Q: The target is the tRNA(fMet)-specific endonuclease VapC from Sphingomonadaceae: MADPVYLLDSNICIYVLEGGGSSLRDQIERCTPGEIVISSISYAEVMRGIPALEADKIEKAERFFDFFGVQEFSRAAALCYRDIPFKRGSFDRLIAAHALSLGLVVVTNNEDDFADVPGLKVENWTN

The starting binder is a nanobody, numbered sequentially along its chain: QVQLQESGGGLVQAGGSLRLSCAASGNISSLDTYGWYRQAPGKERELVAGIFDELISMYADSVKGRFTISRDNAKNTVYLQMNSLKPEDTAVYYCAVLLSRSGSGSGAVRYWGQGTQVTVSS

Structure prediction before any mutation:
């Protein structure tokens, strides 16, 4: 397994689970296994969005997360959050802190959500 | 219990092709995540290719562009098409079902096949 490079945000996870575009799938396939990981914050956000009665969708999402690997949100990630500009009600702030703490690139469909975070590398794989 | 049965291994000349098959049987209703691993003599077992459902495939750098993983959900069978084989591809190849359960968040192997030998002669 390669060392992690990329951390997927929640919208990218949802996009893949809904079938995704060929551009996103091609970018994922170019990566080496282990290079793409997912924050437990994104896991929480995606799982919260699946209705409880949709057991098949819940189980598919779990297998998706196991395929890439969920990174636990550590105390070190929480400390990085202190330095990120505040934005009420946004999980993007926690995902950015997690990426900074691990030195990873955030993969998103909207770079503007992260443009105000100093030192954060961001890529959009949906263009 | 799940059983994985590999087939299609053998001896092939460098530059040749082989297609490995892995048939899954038993309590397989929730198995969407498969991998092919290989172990050469004196080396650690390494991931060669992984597949999530029929949507996403990933490959080790050493085989990218030469190997293709695919899955037939109707037959509960996973394939590894191996083209442009090199002597370095000589190994025992294992089919694996990756962990699909909560709690760990890892892609740890839940079930292993028995393995099939692939030998590539120069």
């Amino acid at each position: 397994m390669a060392d992690p490079v990329y951390l997927l945000d929640s919208n990218i996870c949802i996009y893949v689970l809904e079938g995704g575009g060929s551009s996103l799938r091609d970018q994922i396939e170019r990566c080496t296994p282990g290079e793409i990981v997912i924050s437990s914050i994104s896991y929480a956000e995606v799982m919260r969005g699946i209705p409880a009665l949709e057991a098949d969708k819940i189980e598919k999402a779990e297998r998706f997360f196991d395929f890439f690997g969920v990174q636990e949100f550590s105390r070190a990630a929480a400390l990085c959050y202190r330095d990120i500009p505040f934005k009420r009600g946004s999980f993007d702030r926690l995902i950015a802190a997690h990426a900074l703490s691990l030195g990873l690139v955030v993969v998103t469909n909207n770079e503007d959500d992260f443009a105000d975070v100093p030192g954060l590398k961001v890529e959009n794989w949906t263009n | 219990q799940v059983q994985l049965q590999e087939s299609g291994g053998g001896l092939v000349q460098a530059g040749g092709s082989l297609r490995l098959s892995c048939a899954a049987s038993g309590n397989i209703s929730s198995l969407d995540t498969y991998g092919w691993y290989r172990q050469a003599p004196g080396k650690e077992r390494e991931l060669v290719a992984g597949i999530f459902d029929e949507l996403i495939s990933m490959y080790a750098d050493s085989v990218k562009g030469r190997f293709t993983i695919s899955r037939d959900n109707a037959k509960n069978t996973v394939y590894l098409q191996m083209n442009s084989l090199k002597p370095e591809d000589t190994a025992v190849y294992y089919c694996a079902v990756l962990l699909s359960r909560s709690g760990s968040g890892s892609g740890a192997v839940r079930y292993w096949g028995q393995g099939t030998q692939v030998t590539v002669s120069s």

A: All structures and binding changes here are computed predictions, unconfirmed by measurement.

Q: Would a binder with F52G and Y59F bind less well than the starting design?

A: Yes, far less well, by prediction. Binder F52, in CDR2, rests against target K60, R63, F64 and F67, while binder Y59 only grazes the target. No reliable pose emerges, but losing the ring at 52 is the likelier cause.

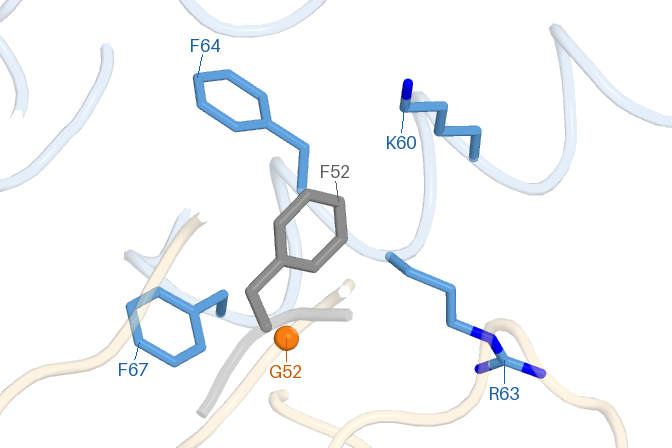
F52G near target K60, R63, F64 and F67, with the old side chain gray, the new orange and target residues blue. In every panel, a dashed line is a polar contact in that particular model; only those that persist from model to model count as bonds in the text.

Q: Do S30H, F52I and S106D disrupt association?

A: Yes, predicted association is severely disrupted. Originally, binder S30's backbone hydrogen-bonds to target R63, and binder S106 has no lasting contact. The new pose is uncertain; isoleucine, branching close to the backbone, may fit poorly where the flat ring sat.

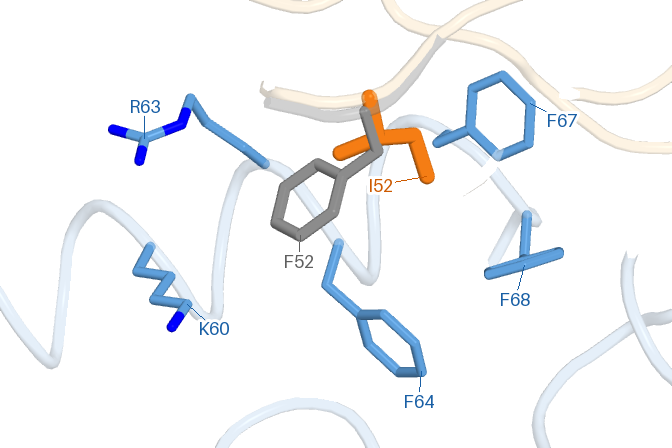
F52I among target K60, R63, F64 and F67.

Q: After D53N and S100F, does binding go down?

A: Yes, predicted binding falls. Asparagine removes the charge behind binder D53's salt bridge to target K60, and phenylalanine adds bulk where binder S100 brushes target D66. Without a dependable pose, either could be responsible.

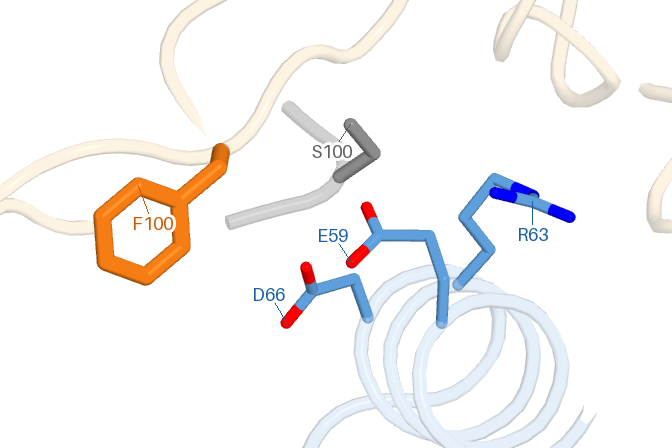
S100F laid onto the earlier pose, near target E59, R63 and D66.

Q: What do D53Q, I56M and G107I do to binding?

A: They greatly weaken it in the model, leaving no trustworthy pose. The charge facing target K60 disappears again, and flexible methionine replaces an isoleucine nestled against target V16, I28 and F67. Either may hurt, whereas binder G107 has no steady contact to lose.

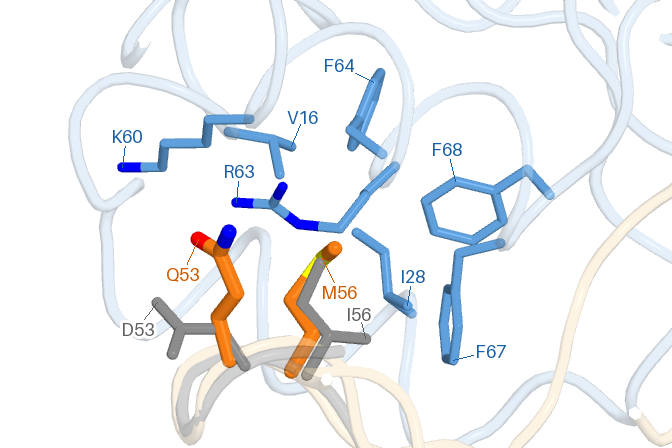
I56M and D53Q with target V16, I28, K60 and F67.

Q: Do F52E, L55Q and S100Y make a better or worse binder?

A: A far worse one, by prediction. Binder L55 and S100 only skim the target, so suspicion falls on placing a charged glutamate beside the nonpolar rings of target F64 and F67. The pose is too uncertain to confirm that.

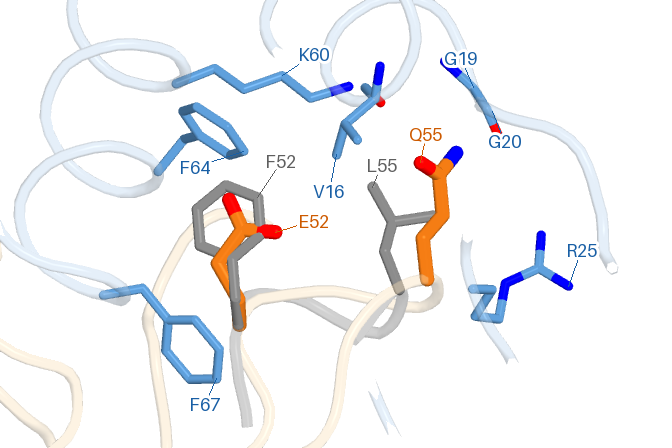
F52E and L55Q with target V16, R25, F64 and F67.

Q: Would the M58Q, L99V and S100R variant bind less well?

A: No, it is predicted to bind better and becomes the incumbent. Binder M58 lies against target I28, C31, P33, F67 and F68. Glutamine keeps the packing on target I28 and P33 and hydrogen-bonds to the backbone of I28 and C31, suggesting that this spot suits an amide. Binder K64 loses its own bond to target C31.

In CDR3, V99 still grazes target D66, while binder R100 now leans on it. No single replacement can take the credit.

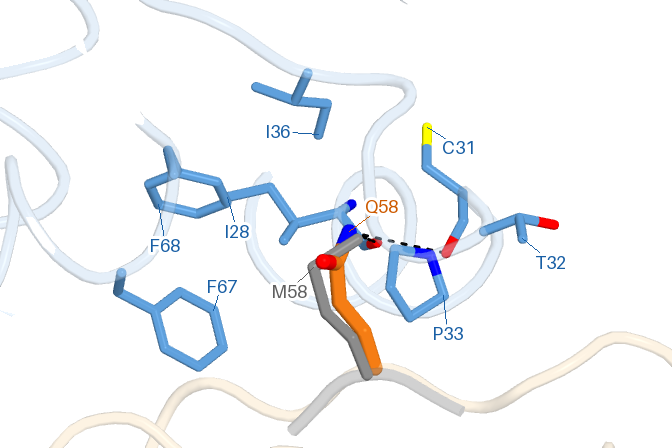
M58Q among target I28, C31, P33 and F67.

Q: Do D32R, F52H and G105E disrupt the incumbent's association?

A: Yes, severely, the model says. Binder D32's salt bridge to target R63 gives way to an arginine against target K60 and R63, where repulsion is plausible. The more polar binder H52 keeps target R63, F64 and F67 but loses K60, as does binder D53. Binder position 105 stays unengaged.

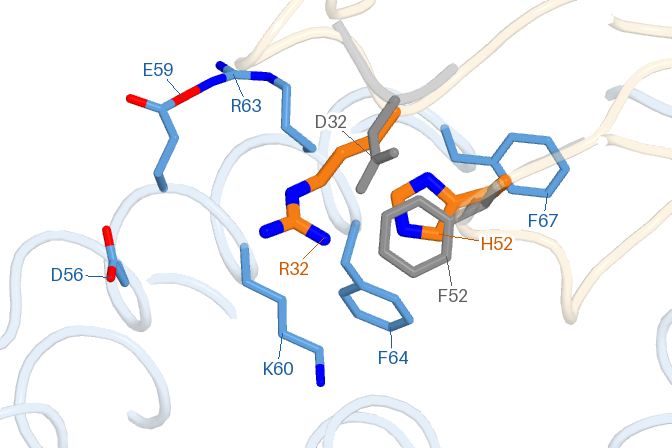
F52H and D32R with target K60, R63, F64 and F67.

Q: Does binding drop after F52Y and D53W?

A: Yes, predicted binding drops sharply. Tyrosine adds a hydroxyl to the ring beside target F64 and F67, and tryptophan trades the charge facing target K60 for bulk. Crowding is possible, but no reliable pose shows it.

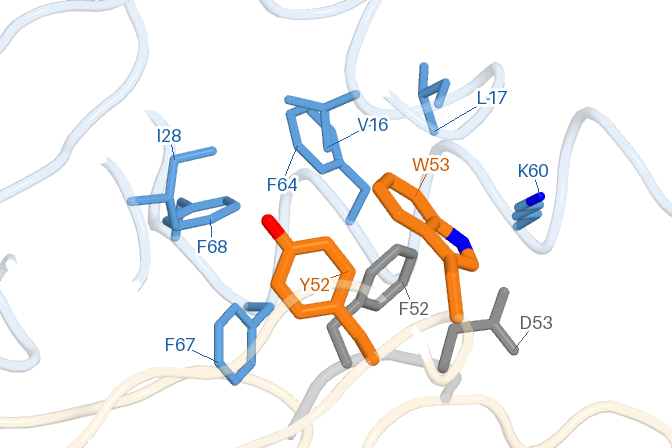
F52Y and D53W with target V16, K60, F64 and F67.

Q: What do Y59I and R100K do to binding?

A: They weaken predicted binding. Binder Y59 now rests on target E29, whereas isoleucine merely brushes target C31, T32 and P33. Binder K100 keeps arginine's contact with target D66.

Nearby, binder Q58 loses its packing on target I28 and its bond to C31, binder K64 switches from target T32 to C31, and binder S57 gains bonds to target E29. This CDR2 rearrangement may be a poor trade.

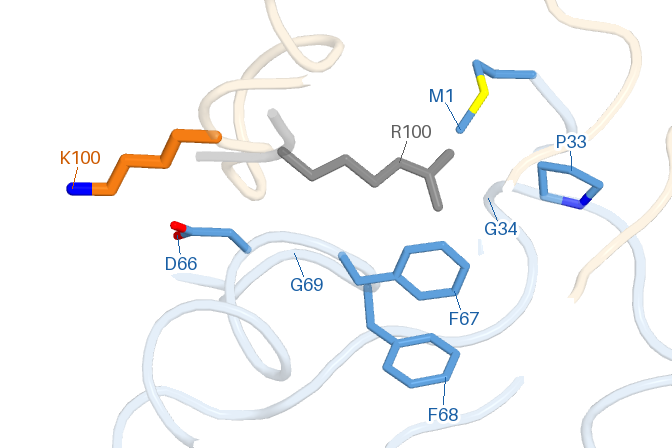
R100K near target D66, F67 and F68.

Q: Is the binder better or worse with S30W, F52V and G103R?

A: Much worse, as modelled, with no settled pose. Binder S30 and G103 have little or no contact in the incumbent. Valine is probably too short to span target K60, R63, F64 and F67, though the larger residues at 30 and 103 could also interfere.

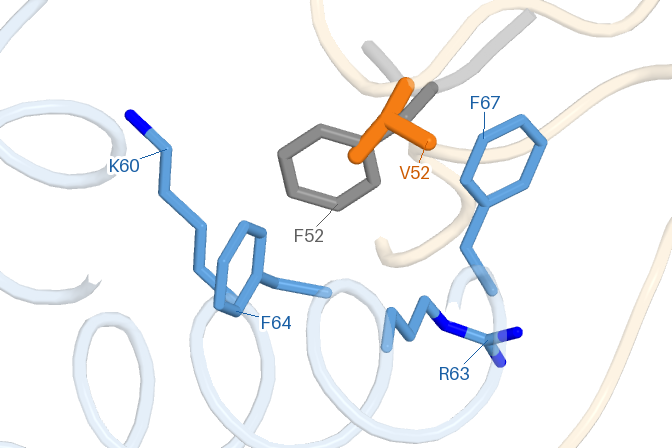
F52V facing target K60, R63, F64 and F67.

Q: Would the T33P and S57A variant bind less well than the incumbent?

A: No, it is predicted to bind far better, and both replacements carry forward. Binder T33 touches target F67; proline reaches R63 too. Binder position 57 remains marginal, near target E29.

Elsewhere in CDR1, binder S29 gains a hydrogen bond to target E59, and binder L31 settles against target E59 and K60, while binder D32 loses its packing and salt bridge with target R63. Proline's constrained backbone may favor this loop arrangement, although its effect is not isolated.

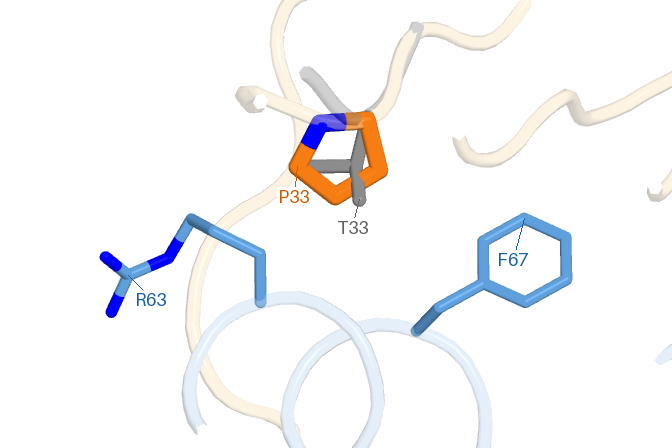
T33P beside target R63 and F67.

Q: Do F52L and S104T disrupt association?

A: No, predicted association is about the same, and the incumbent stays. Leucine keeps target R63, F64 and F67, so a ring seems dispensable in this background. Binder positions 52 and 53 both lose target K60, perhaps offset by binder Q58 reaching target F67. Binder I56 shifts from target V16 to I28, and binder position 104 stays unengaged.

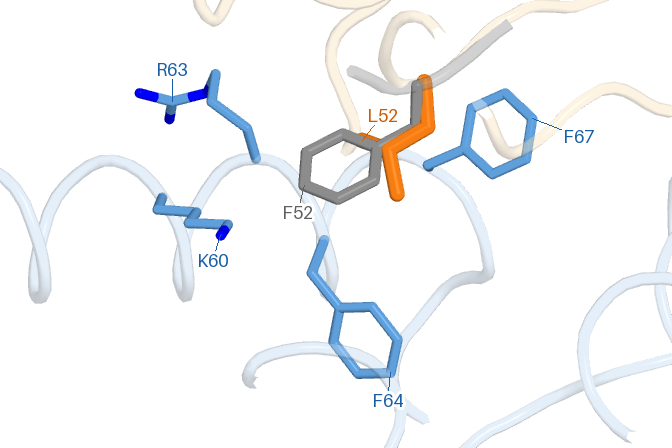
F52L with target K60, R63, F64 and F67.

Q: After L31R, F52W and L55Q, does binding go down?

A: Yes, steeply, by prediction. Binder R31 forms a salt bridge with target E59, binder W52 additionally reaches target V16 and L17, and binder Q55 stays peripheral. Binder D32 regains its bridge to target R63, while binder D53 loses its own to target K60. These contacts don't explain so large a fall; tryptophan may simply be too bulky.

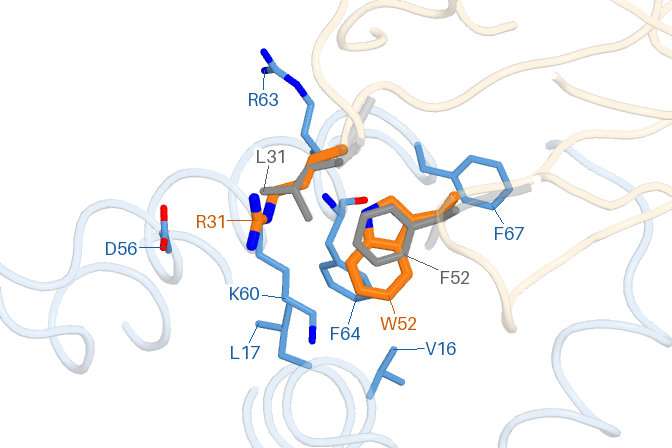
F52W and L31R with target V16, L17, K60 and F64.

Q: What do S102R and S106G do to binding?

A: Nothing notable: predicted binding holds steady, and the incumbent remains. These CDR3 serines only graze target E72 and M1, respectively, and their replacements make no lasting contact.

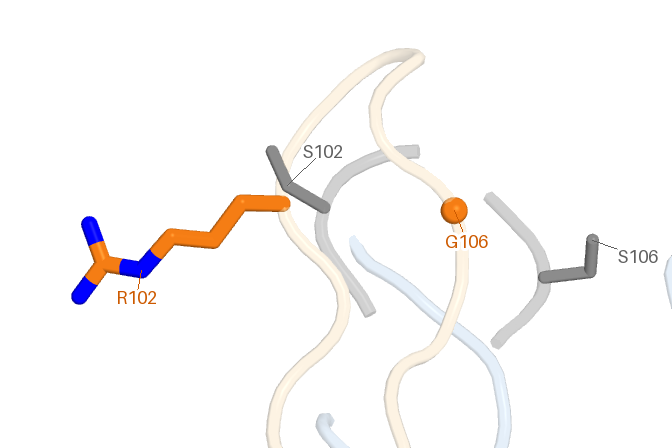
S106G and S102R, with the old binder laid onto the new pose and no target residue close enough to draw.

Q: Do V99N and R100N make a better or worse binder?

A: Neither; it is predicted to be comparable and is not kept. Both asparagines just brush target D66, suggesting that binder R100's closer contact there adds little.

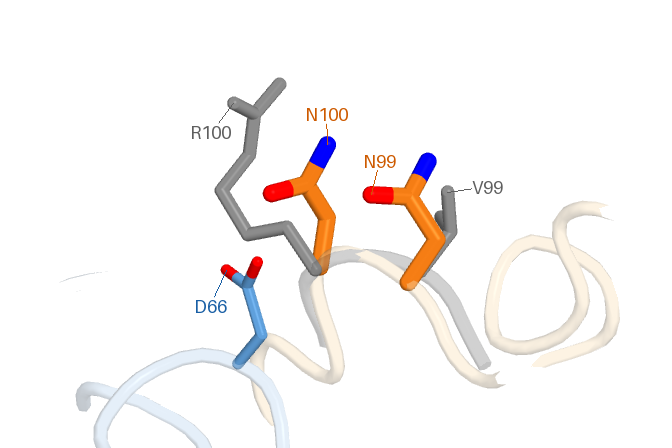
R100N and V99N near target D66.

Q: Would the L31F, S102R and R110L variant bind less well?

A: No, it is expected to bind better and becomes the incumbent. Where binder L31 touches target E59 and K60, phenylalanine also covers D56 and R63, plausibly lying on the carbon portions of these charged side chains. Binder I56 also gains target I28.

Neither CDR3 replacement makes steady contact, and S102R appeared in a neutral variant, so L31F is the likeliest contributor, though untested alone.

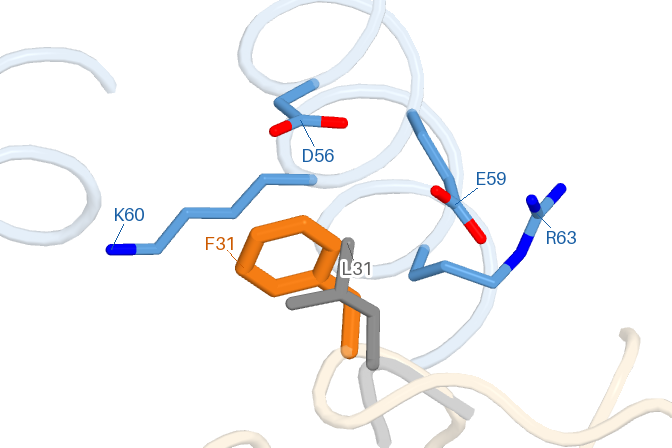
L31F among target D56, E59, K60 and R63.

Q: Do L55S, G105S and A108P disrupt association?

A: No, modelled association is essentially unaffected, and the incumbent stands. Serine gives up most of binder L55's contact with target R25, and binder F31 loses target D56, E59 and K60. Possibly in compensation, binder P108 newly meets target D66, and binder R100 meets target E62. Binder position 105 remains free.

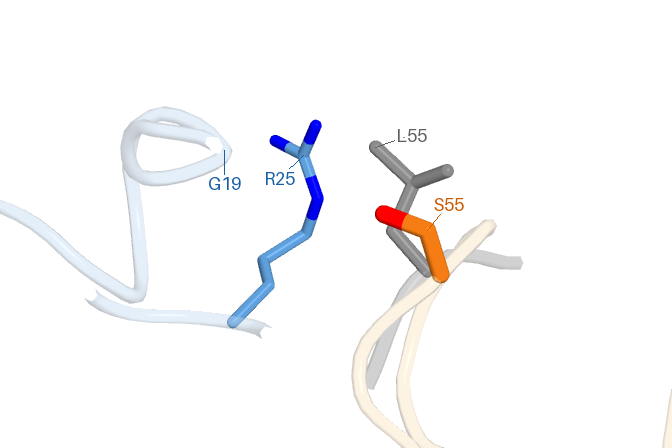
L55S near target G19 and R25.

Q: Does binding fall after L55R and R101F?

A: Yes, predicted binding falls. Leucine's packing on target R25 gives way to two positive charges close together. That repulsion probably outweighs the backbone hydrogen bond that binder position 101, previously unengaged, gains to target D66.

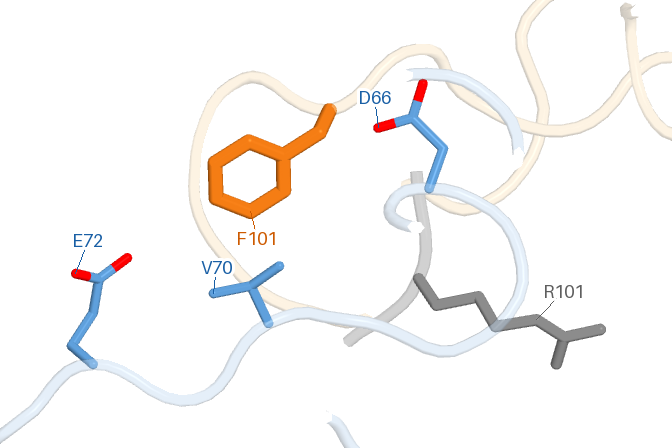
R101F near target D66, V70 and E72, with the old binder laid onto the new pose.

Q: Which design is best overall?

A: The one carrying L31F, T33P, S57A, M58Q, L99V, S100R, S102R and R110L, predicted with a confident interface to bind far better than the start: QVQLQESGGGLVQAGGSLRLSCAASGNISSFDPYGWYRQAPGKERELVAGIFDELIAQYADSVKGRFTISRDNAKNTVYLQMNSLKPEDTAVYYCAVLVRRRGSGSGAVLYWGQGTQVTVSS

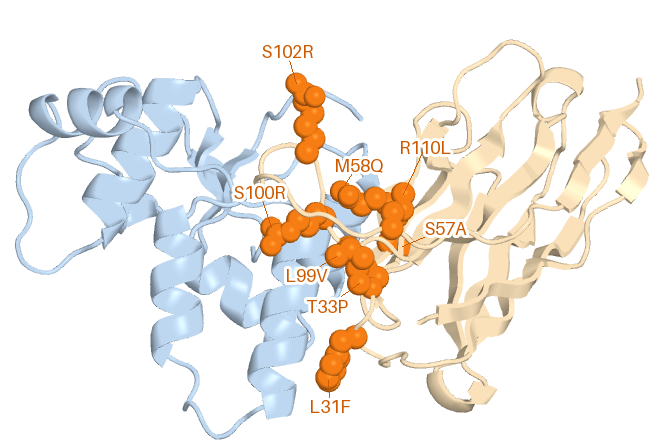
The final complex, with the target pale blue, the binder pale orange and side chains that differ from the start as orange spheres.

Q: What does this target want from a binder?

A: The predictions favor an interface carried by CDR1 and CDR2. Target R63, F64 and F67 suit phenylalanine at binder position 52, with leucine tolerated. Alongside, the favored binder has proline at 33 and phenylalanine at 31, against the same target helix. Binder D53 pairs with target K60, although one variant loses that bridge without evident cost.

Around target V16 and I28, the predictions favor keeping nonpolar binder I56, with Q58 bonding to the target backbone and binder Y59 resting on target E29. Binder framework residues L47, D61 and K64 meet target R30, T32 and P33, while CDR3 contributes little contact and tolerates several changes.

They argue against tiny, beta-branched, polar or oversized residues at binder position 52, and against arginine at 32 or 55, facing the target's positive charges. Every variant combines replacements, so these preferences remain inferences.